# Fitting a helical minibinder to LptA

One phenylalanine of LptA, a bacterial lipopolysaccharide export protein, meets two helices of our 83-residue starting binder at once. The binder's first helix leans on this ring, while its third runs past it, along strands rich in aromatic and aliphatic side chains.

Target sequence: MTRSSKLSLTVAVALAFSLTLPGTGVSQDPSDDPVMYTGIVFSYTPNGFALDGEAEILQGDNRLRANRIEAFTNDNSDLSRVEASGEVFFVTPTQTLRGDRAVYNLQSAEVVLTGNVIVTQGRNVMTGSRLVYNVRTESARMEGAPTPAGNRVQGVFYPNGTTPPDQAD

Starting binder: SDVSLVDLIKEAFKVLLKIKNGSGKDEEIRKEMKKVQKKFSKLAKESGFFDSFIRFFVLVILVMAAIAFIKYLKKKAKKKKES

A model of the two together, with the target as the first chain:
């Protein structure tokens, strides 16, 4: 059974986060729910800091998963960007977001998700190669992958566990 | 609100950097983490799907800071026992 040590780590991590940030007041808001994480290896890197190992971070009913999440510094040791990579998933009860890589650039205040991007809400599905969300303007746009016919964004329905439909984009 | 998200993640990162550099007293670091967490709770009451996604980047930095601080405290406590 391979989960016994991971289970212990998960419990310790949840308790450690709560202990590190004590006295946060009344915990009645979903944003005050304990943060849980699993499979994480934390390290200092030459460019900043990283979480590796199929990192999963949960708070309330929301979940973020990626194989690696790295925070990068610029020449002044300021945070310049945060990058999640290796099958990035963000899941809420009503919406999901998937891509190969997500980059939050602090200078531009933009989050860019790339690589087989899929956004779902209820039965609505939007797919493309690149999603850009601007935090300042609160606007999102989806871009299609380059094809011989041009760049295309497609809306399709995805039954659970299926690949995207074939297309001639 | 966009500016406060950018400012908040930068504040969280400053705490993480302090822990890495060993620059600050334990109580000061704890106080700064509490301040960031309070601001995070206040900001998280504003919700849309993409805003929720971006707020998880703040949670990532806070998780990094929490892990780094716990490691720092464990190292400090072990050093005190050995002396």
């Amino acid at each position: 059974m391979t989960r016994s040590s991971k289970l212990s780590l998960t419990v310790a991590v949840a308790l450690a986060f709560s202990l590190t940030l004590p006295g946060t007041g009344v915990s009645q808001d979903p944003s005050d729910d304990p943060v849980m994480y699993t499979g994480i290896v934390f390290s200092y890197t030459p460019n900043g800091f990283a979480l590796d190992g199929e990192a999963e971070i949960l708070q309330g009913d929301n979940r973020l998963r990626a194989n690696r999440i790295e925070a990068f510094t610029n020449d002044n040791s300021d945070l310049s960007r945060v990058e999640a990579s290796g099958e990035v998933f963000f899941v809420t009860p009503t919406q999901t977001l998937r891509g190969d890589r997500a980059v939050y650039n602090l200078q531009s205040a933009e989050v860019v998700l790339t690589g087989n991007v899929i956004v779902t809400q209820g039965r609505n599905v939007m797919t493309g190669s690149r999603l850009v969300y601007n935090v300042r303007t609160e606007s999102a746009r989806m871009e299609g992958a380059p094809t011989p016919a041009g760049n295309r964004v497609q809306g399709v329905f995805y039954p659970n566990g299926t690949t995207p439909p074939d297309q001639a984009d | 609100s966009d500016v406060s998200l950018v400012d908040l993640i930068k504040e969280a990162f400053k705490v993480l950097l302090k822990i890495k550099n060993g620059s600050g007293k334990d109580e000061e670091i704890r106080k700064e983490m509490k301040k960031v967490q309070k601001k995070f709770s206040k900001l998280a009451k504003e919700s849309g799907f993409f805003d929720s996604f971006i707020r998880f980047f703040v949670l990532v930095i806070l998780v990094m800071a929490a892990i780094a601080f716990i490691k720092y405290l464990k190292k400090k406590a072990k050093k005190k026992k050995e002396s």

All structures here are predicted, and every change in binding is a computer model's judgement of them, not a measurement. Each candidate mutates the template, meaning the best binder so far, and is compared with it.

## Nonpolar contacts of helices 1 and 3

What L5M+A68R does to predicted binding is weaken it greatly. In the template, binder L5 touches target V135, and binder A68 sits against target F42. The candidate cannot be placed reliably on the target. A long, charged arginine may not fit where a methyl group meets a ring, though L5M could also contribute.

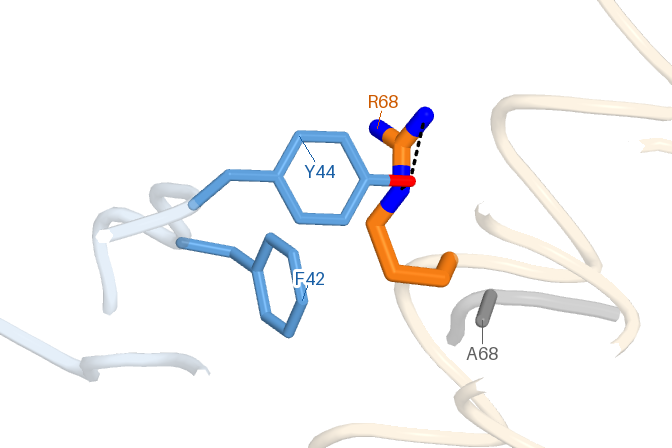
A68R near target F42 and Y44, with the old side chain in gray, the new one in orange and target residues in blue. Each close-up shows one of several predicted models, with close polar atoms joined by dashes; the discussion ignores those that don't recur across predictions.

The binder is next changed by F49Y+L62F, with no net effect on predicted binding. Binder F49 lies against target F90, T92 and Q95 to L97. As tyrosine, in a shifted pose, it hydrogen-bonds through the backbone with target Q95 and touches Q121 and T162. Position 62 trades target F17 for V35. Gains and losses appear to cancel, and the template stays.

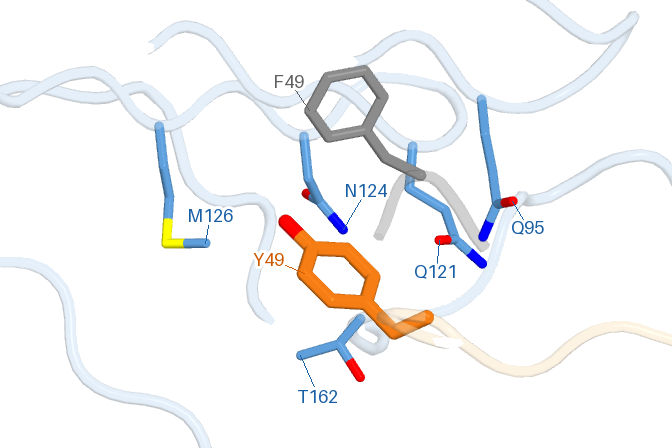
F49Y with target Q95, Q121 and T162, the old binder laid onto the new pose.

F13M+K20Q yields a binder predicted to grip far less firmly than the template. Both original residues touch that central phenylalanine, target F49; binder F13 also reaches target T73 and L79, and binder K20 reaches target Y44. No dependable pose emerges. Removing a ring and a charge together may loosen helix 1.

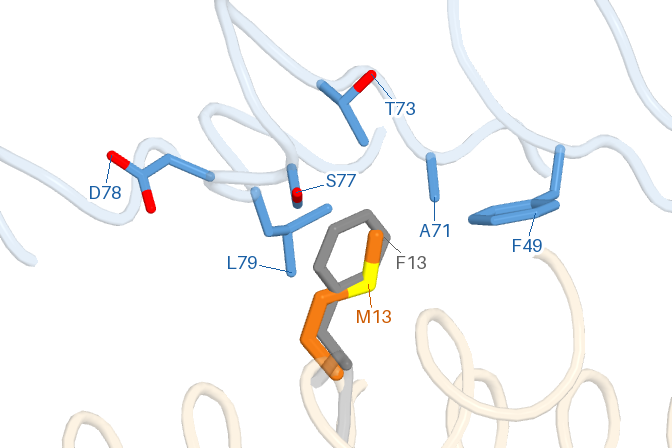
F13M among target F49, T73 and L79.

If F53V+I54F+V60I is tested, it should come out level with the template. The smaller V53 keeps target L97 and V111 but gives up L64 and F90. The larger F54 keeps target Y104 and V135 but loses V111 and Y133, while I60 swaps target I57 for L64. The pose shifts, suggesting that this surface accepts more than one nonpolar arrangement. None of the three is kept.

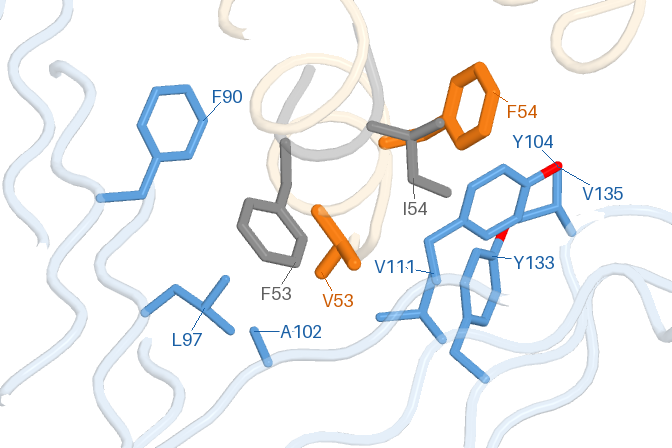
F53V+I54F with target F90, L97, Y104, V111 and V135.

V60H+I70T likely disfavors complex formation, and strongly. In the template, binder V60 rests on target I57 and I69, and binder I70 on target A16. The candidate has no trustworthy pose. A polar ring between two isoleucines is a plausible cause, although both mutations reduce hydrophobicity.

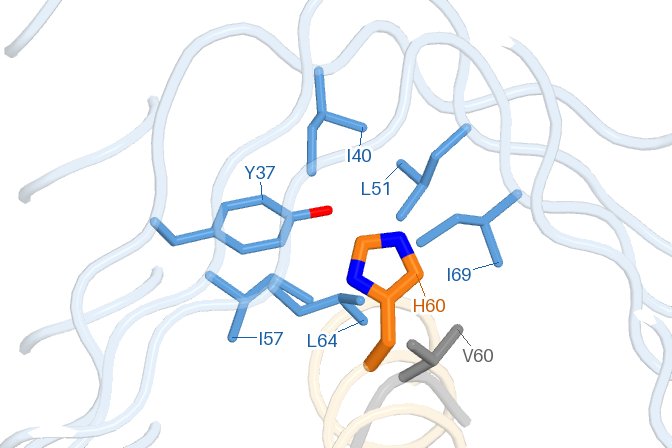
V60H among target L51, I57, L64 and I69.

## The aromatic edge and the middle of helix 3

What K20R+I67E does to predicted binding is strengthen it. Binder R20 keeps lysine's contacts with target Y44 and F49 and adds hydrogen bonds to the backbone of target T45 and G48. Binder E67 still lies against target Y37 and F42, now also touching L9 and hydrogen-bonding to Y37. Each side chain thus preserves packing while adding a polar partner, which may explain the joint gain. This candidate becomes the template.

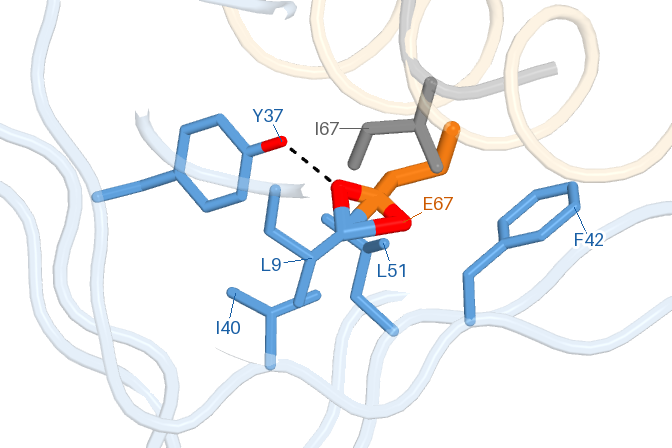
I67E with target L9, Y37, I40 and F42.

The binder is changed by L16F+V60T, and a severe impairment is predicted. Binder F16 extends its reach from target F49 to F42 and Y44, and T60 touches target I57 as well as I69. However, binder R20 loses target F49, and binder L17 loses target S77. The new ring may displace its neighbours, or threonine's hydroxyl may be costly among isoleucines.

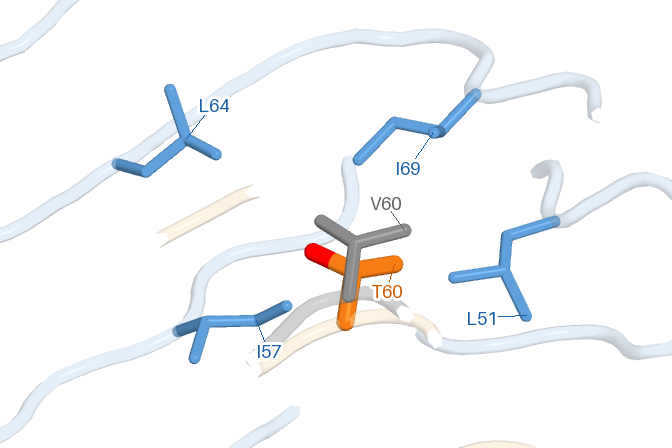
V60T among target L51, I57, L64 and I69.

R55I+V63I yields a binder expected to hold less firmly than the template. Binder R55 only grazes target S31, and isoleucine there finds no lasting partner. Position 63 keeps target Y37 and L51 while exchanging F17 for I57. These modest changes do not explain the decline.

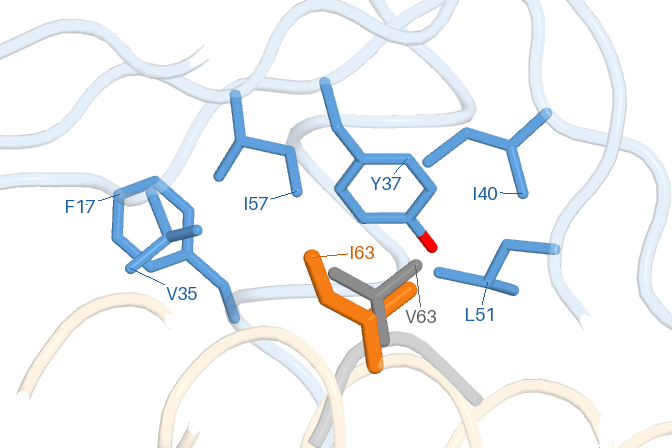
V63I with target F17, Y37, L51 and I57.

If F53L+V63I is tested, it should come out ahead of the template. Binder L53 retains target F90 but leaves L97 and V111; I63 touches target Y37 and I57, losing F17 and L51. Binder F56 gains target Q59, so a smaller residue at 53 may let the helix settle differently. Since V63I also appears in the previous candidate, the accompanying mutation evidently matters. This pair enters the template.

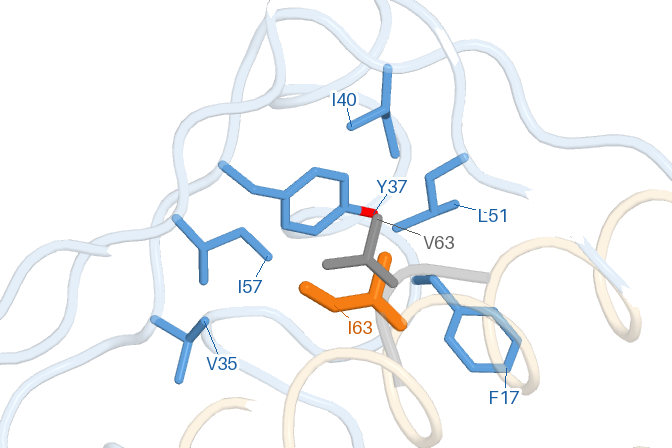
V63I beside target V35, Y37, I40 and I57.

## Aromatic side chains of helix 3 and their surroundings

F49D+I70L likely disfavors complex formation to a large degree. Aspartate at binder position 49 loses the whole patch from target F90 to L97, and position 70 loses its faint touch on target V13. The pose moves, and binder F56 parts from target I57 and L58. A short, charged group is probably a poor substitute for a broad ring here.

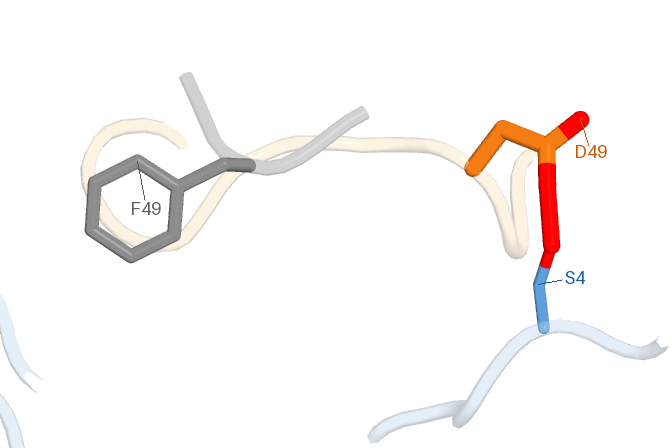
F49D and target S4, the old binder laid onto the new pose.

What L17S+F40W+F49Y does to predicted binding is weaken it sharply. Binder S17 only brushes target S77, where leucine sits snugly, and position 40 stays marginal to target Q59. Binder Y49 keeps just a trace of contact with target Q95. Tyrosine was tolerated earlier, with another template and a shifted pose, so its effect may depend on context, or the other mutations may be responsible.

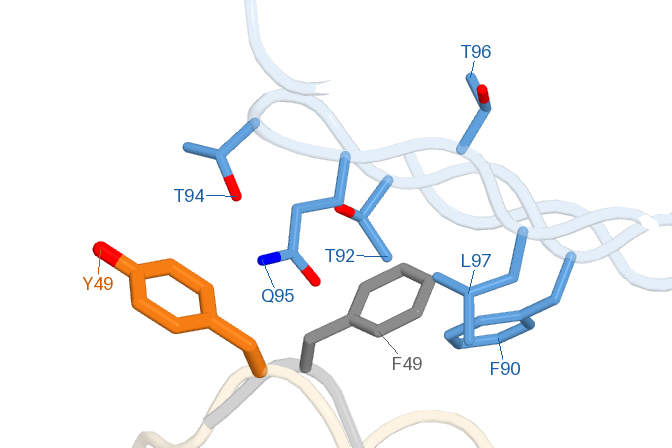
F49Y with target F90, T92, Q95 and L97.

The binder is changed by F56K+A68H, and the expected result is a major impairment. In the template, binder F56 spans target I57 to Q59, N62 to L64, and F90, while binder A68 meets target F42 and Y44. The candidate's placement is unreliable. Lysine probably cannot fill the ring's space, and histidine may crowd the target's aromatics.

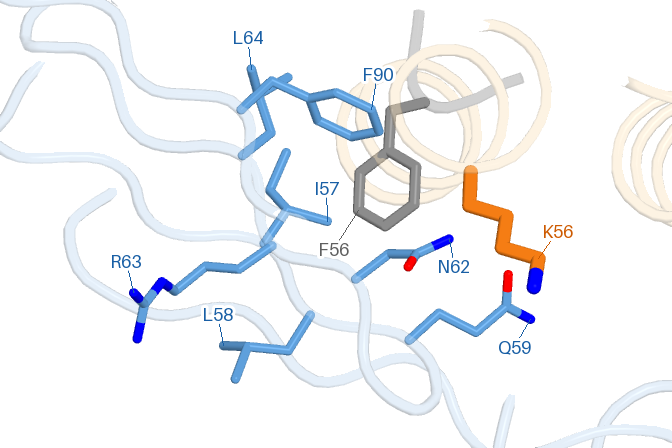
F56K with target I57, Q59, L64 and F90, the variant laid onto the earlier design's pose.

I19L+I61M yields a binder predicted to grip much less firmly than the template. Binder position 19 stays at the fringe of target Y44, while M61 turns glancing contacts with target A71 and V82 into fuller packing. Elsewhere, binder K45 gains a salt bridge to target D29, but binder I9, L17 and E67 lose target L79, S77 and I40, respectively. Filling one space may disturb the wider fit.

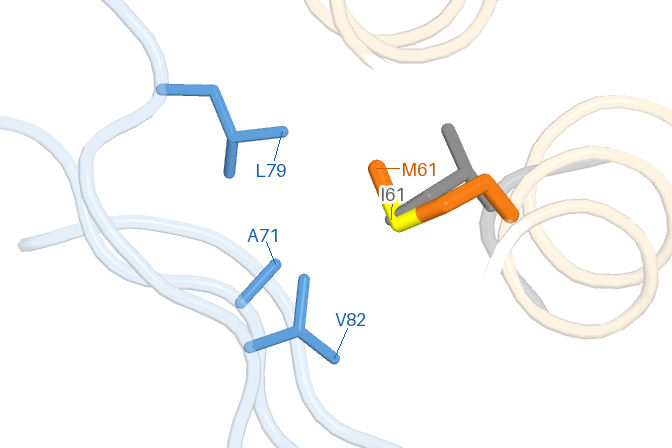
I61M with target A71, L79 and V82.

## Around target Y37 and Y44

If Q37H+I63A is tested, it should come out behind the template. Binder Q37 has no stable partner, and histidine merely skims target V35. Binder A63 keeps target Y37 but no longer reaches I57. The pose shifts, and binder F49 loses target T92 and T96. Alanine may be too small to support this part of the helix.

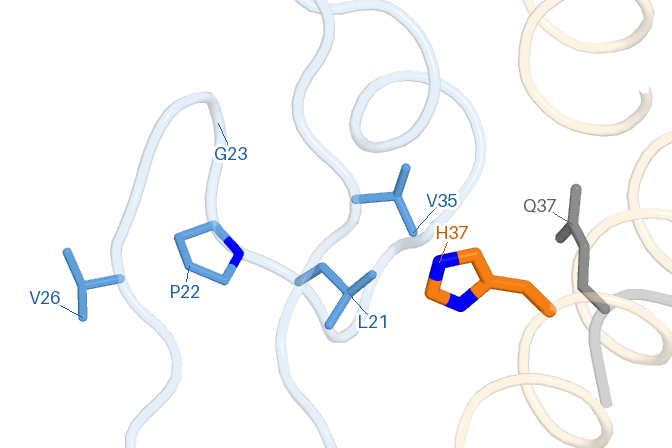
Q37H with target L21, P22, V26 and V35.

A68N+I70S likely disfavors complex formation. Binder N68 keeps alanine's contacts with target F42 and Y44 and adds a hydrogen bond to Y44, while S70 drops a slight contact with target V13. Binder D51 loses its hydrogen bond to target Y133. The contacts give no clear cause, though both new residues favor helices less than those they replace.

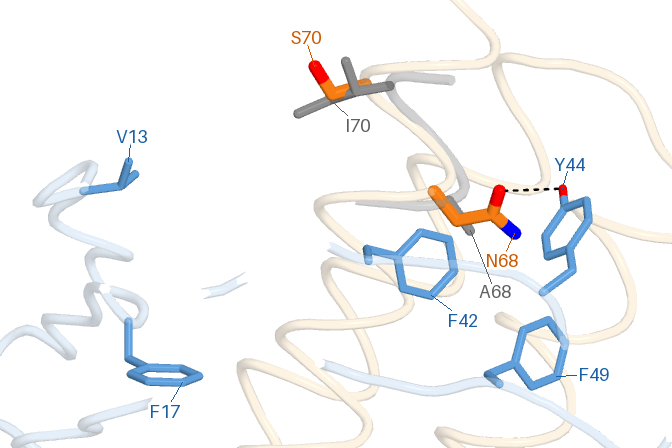
A68N+I70S with target V13, F17, F42 and Y44.

What R20V+V60M does to predicted binding is weaken it greatly. Binder V20 still touches target Y44 and F49 but cannot make arginine's hydrogen bond to the target G48 backbone. Binder M60 adds target L64 to I69, while binder F56 loses target L58 and Q59. The missing bond, crowding by methionine, or both could account for the loss.

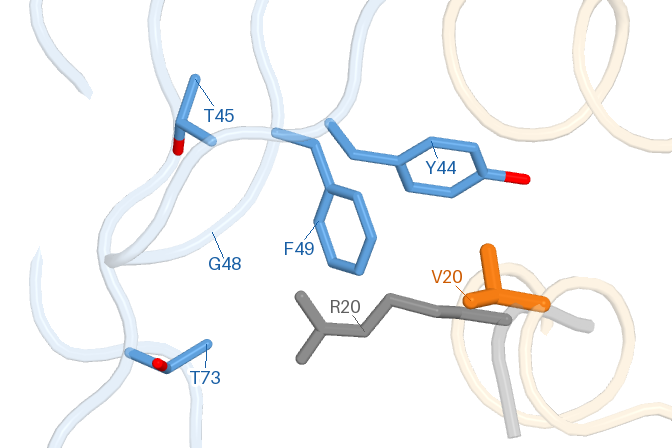
R20V with target Y44, T45, G48 and F49.

The binder is changed by A44S+S52K+A66Q, and enhanced binding is predicted. Position 44 has no steady partner either way, and K52 touches target F90 as serine does. Binder Q66 hydrogen-bonds to target Y37, where alanine makes no lasting contact. That bond is a plausible source of the gain, though it is not tested alone. Binder D51 again loses its bond to target Y133, which therefore seems dispensable. All three mutations are kept.

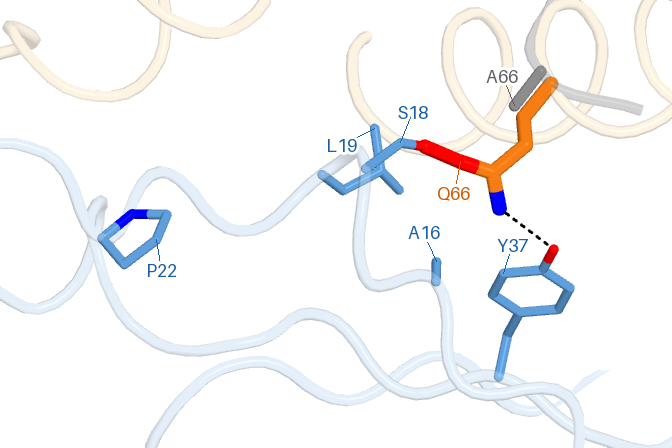
A66Q with target S18, L19 and Y37.

## The whole interface

This last template is the best design overall. It carries K20R, A44S, S52K, F53L, V63I, A66Q and I67E, and is predicted to bind far better than the start, with a confidently modelled interface.

Final binder: SDVSLVDLIKEAFKVLLKIRNGSGKDEEIRKEMKKVQKKFSKLSKESGFFDKLIRFFVLVILIMAQEAFIKYLKKKAKKKKES

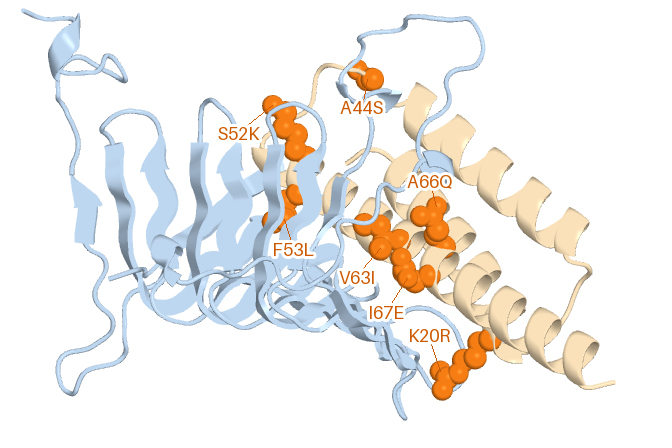
The final complex, with the target in pale blue, the binder in pale orange and side chains that differ from the start as orange spheres.

The predictions favor a nonpolar core on helix 3: phenylalanine at binder positions 49 and 56 on the patches around target F90, a branched aliphatic residue at 60 against target I69, and isoleucine at 63 combined with leucine at 53. Binder F50, F57 and M64 also pack widely but are never varied. On helix 1, the favored designs keep F13, L16 and L17 against target F49.

At the edges, the predictions favor long side chains that reach a hydrogen-bond partner: binder R20 to the target backbone at T45 and G48, and binder Q66 and E67 to target Y37.

They weigh against charge at binder positions 49 and 56, polarity or methionine at 60, shortening 20 or 63, and enlarging A68 beside target F42. Because mutations always arrive in groups, each of these preferences is an inference from the combinations tried.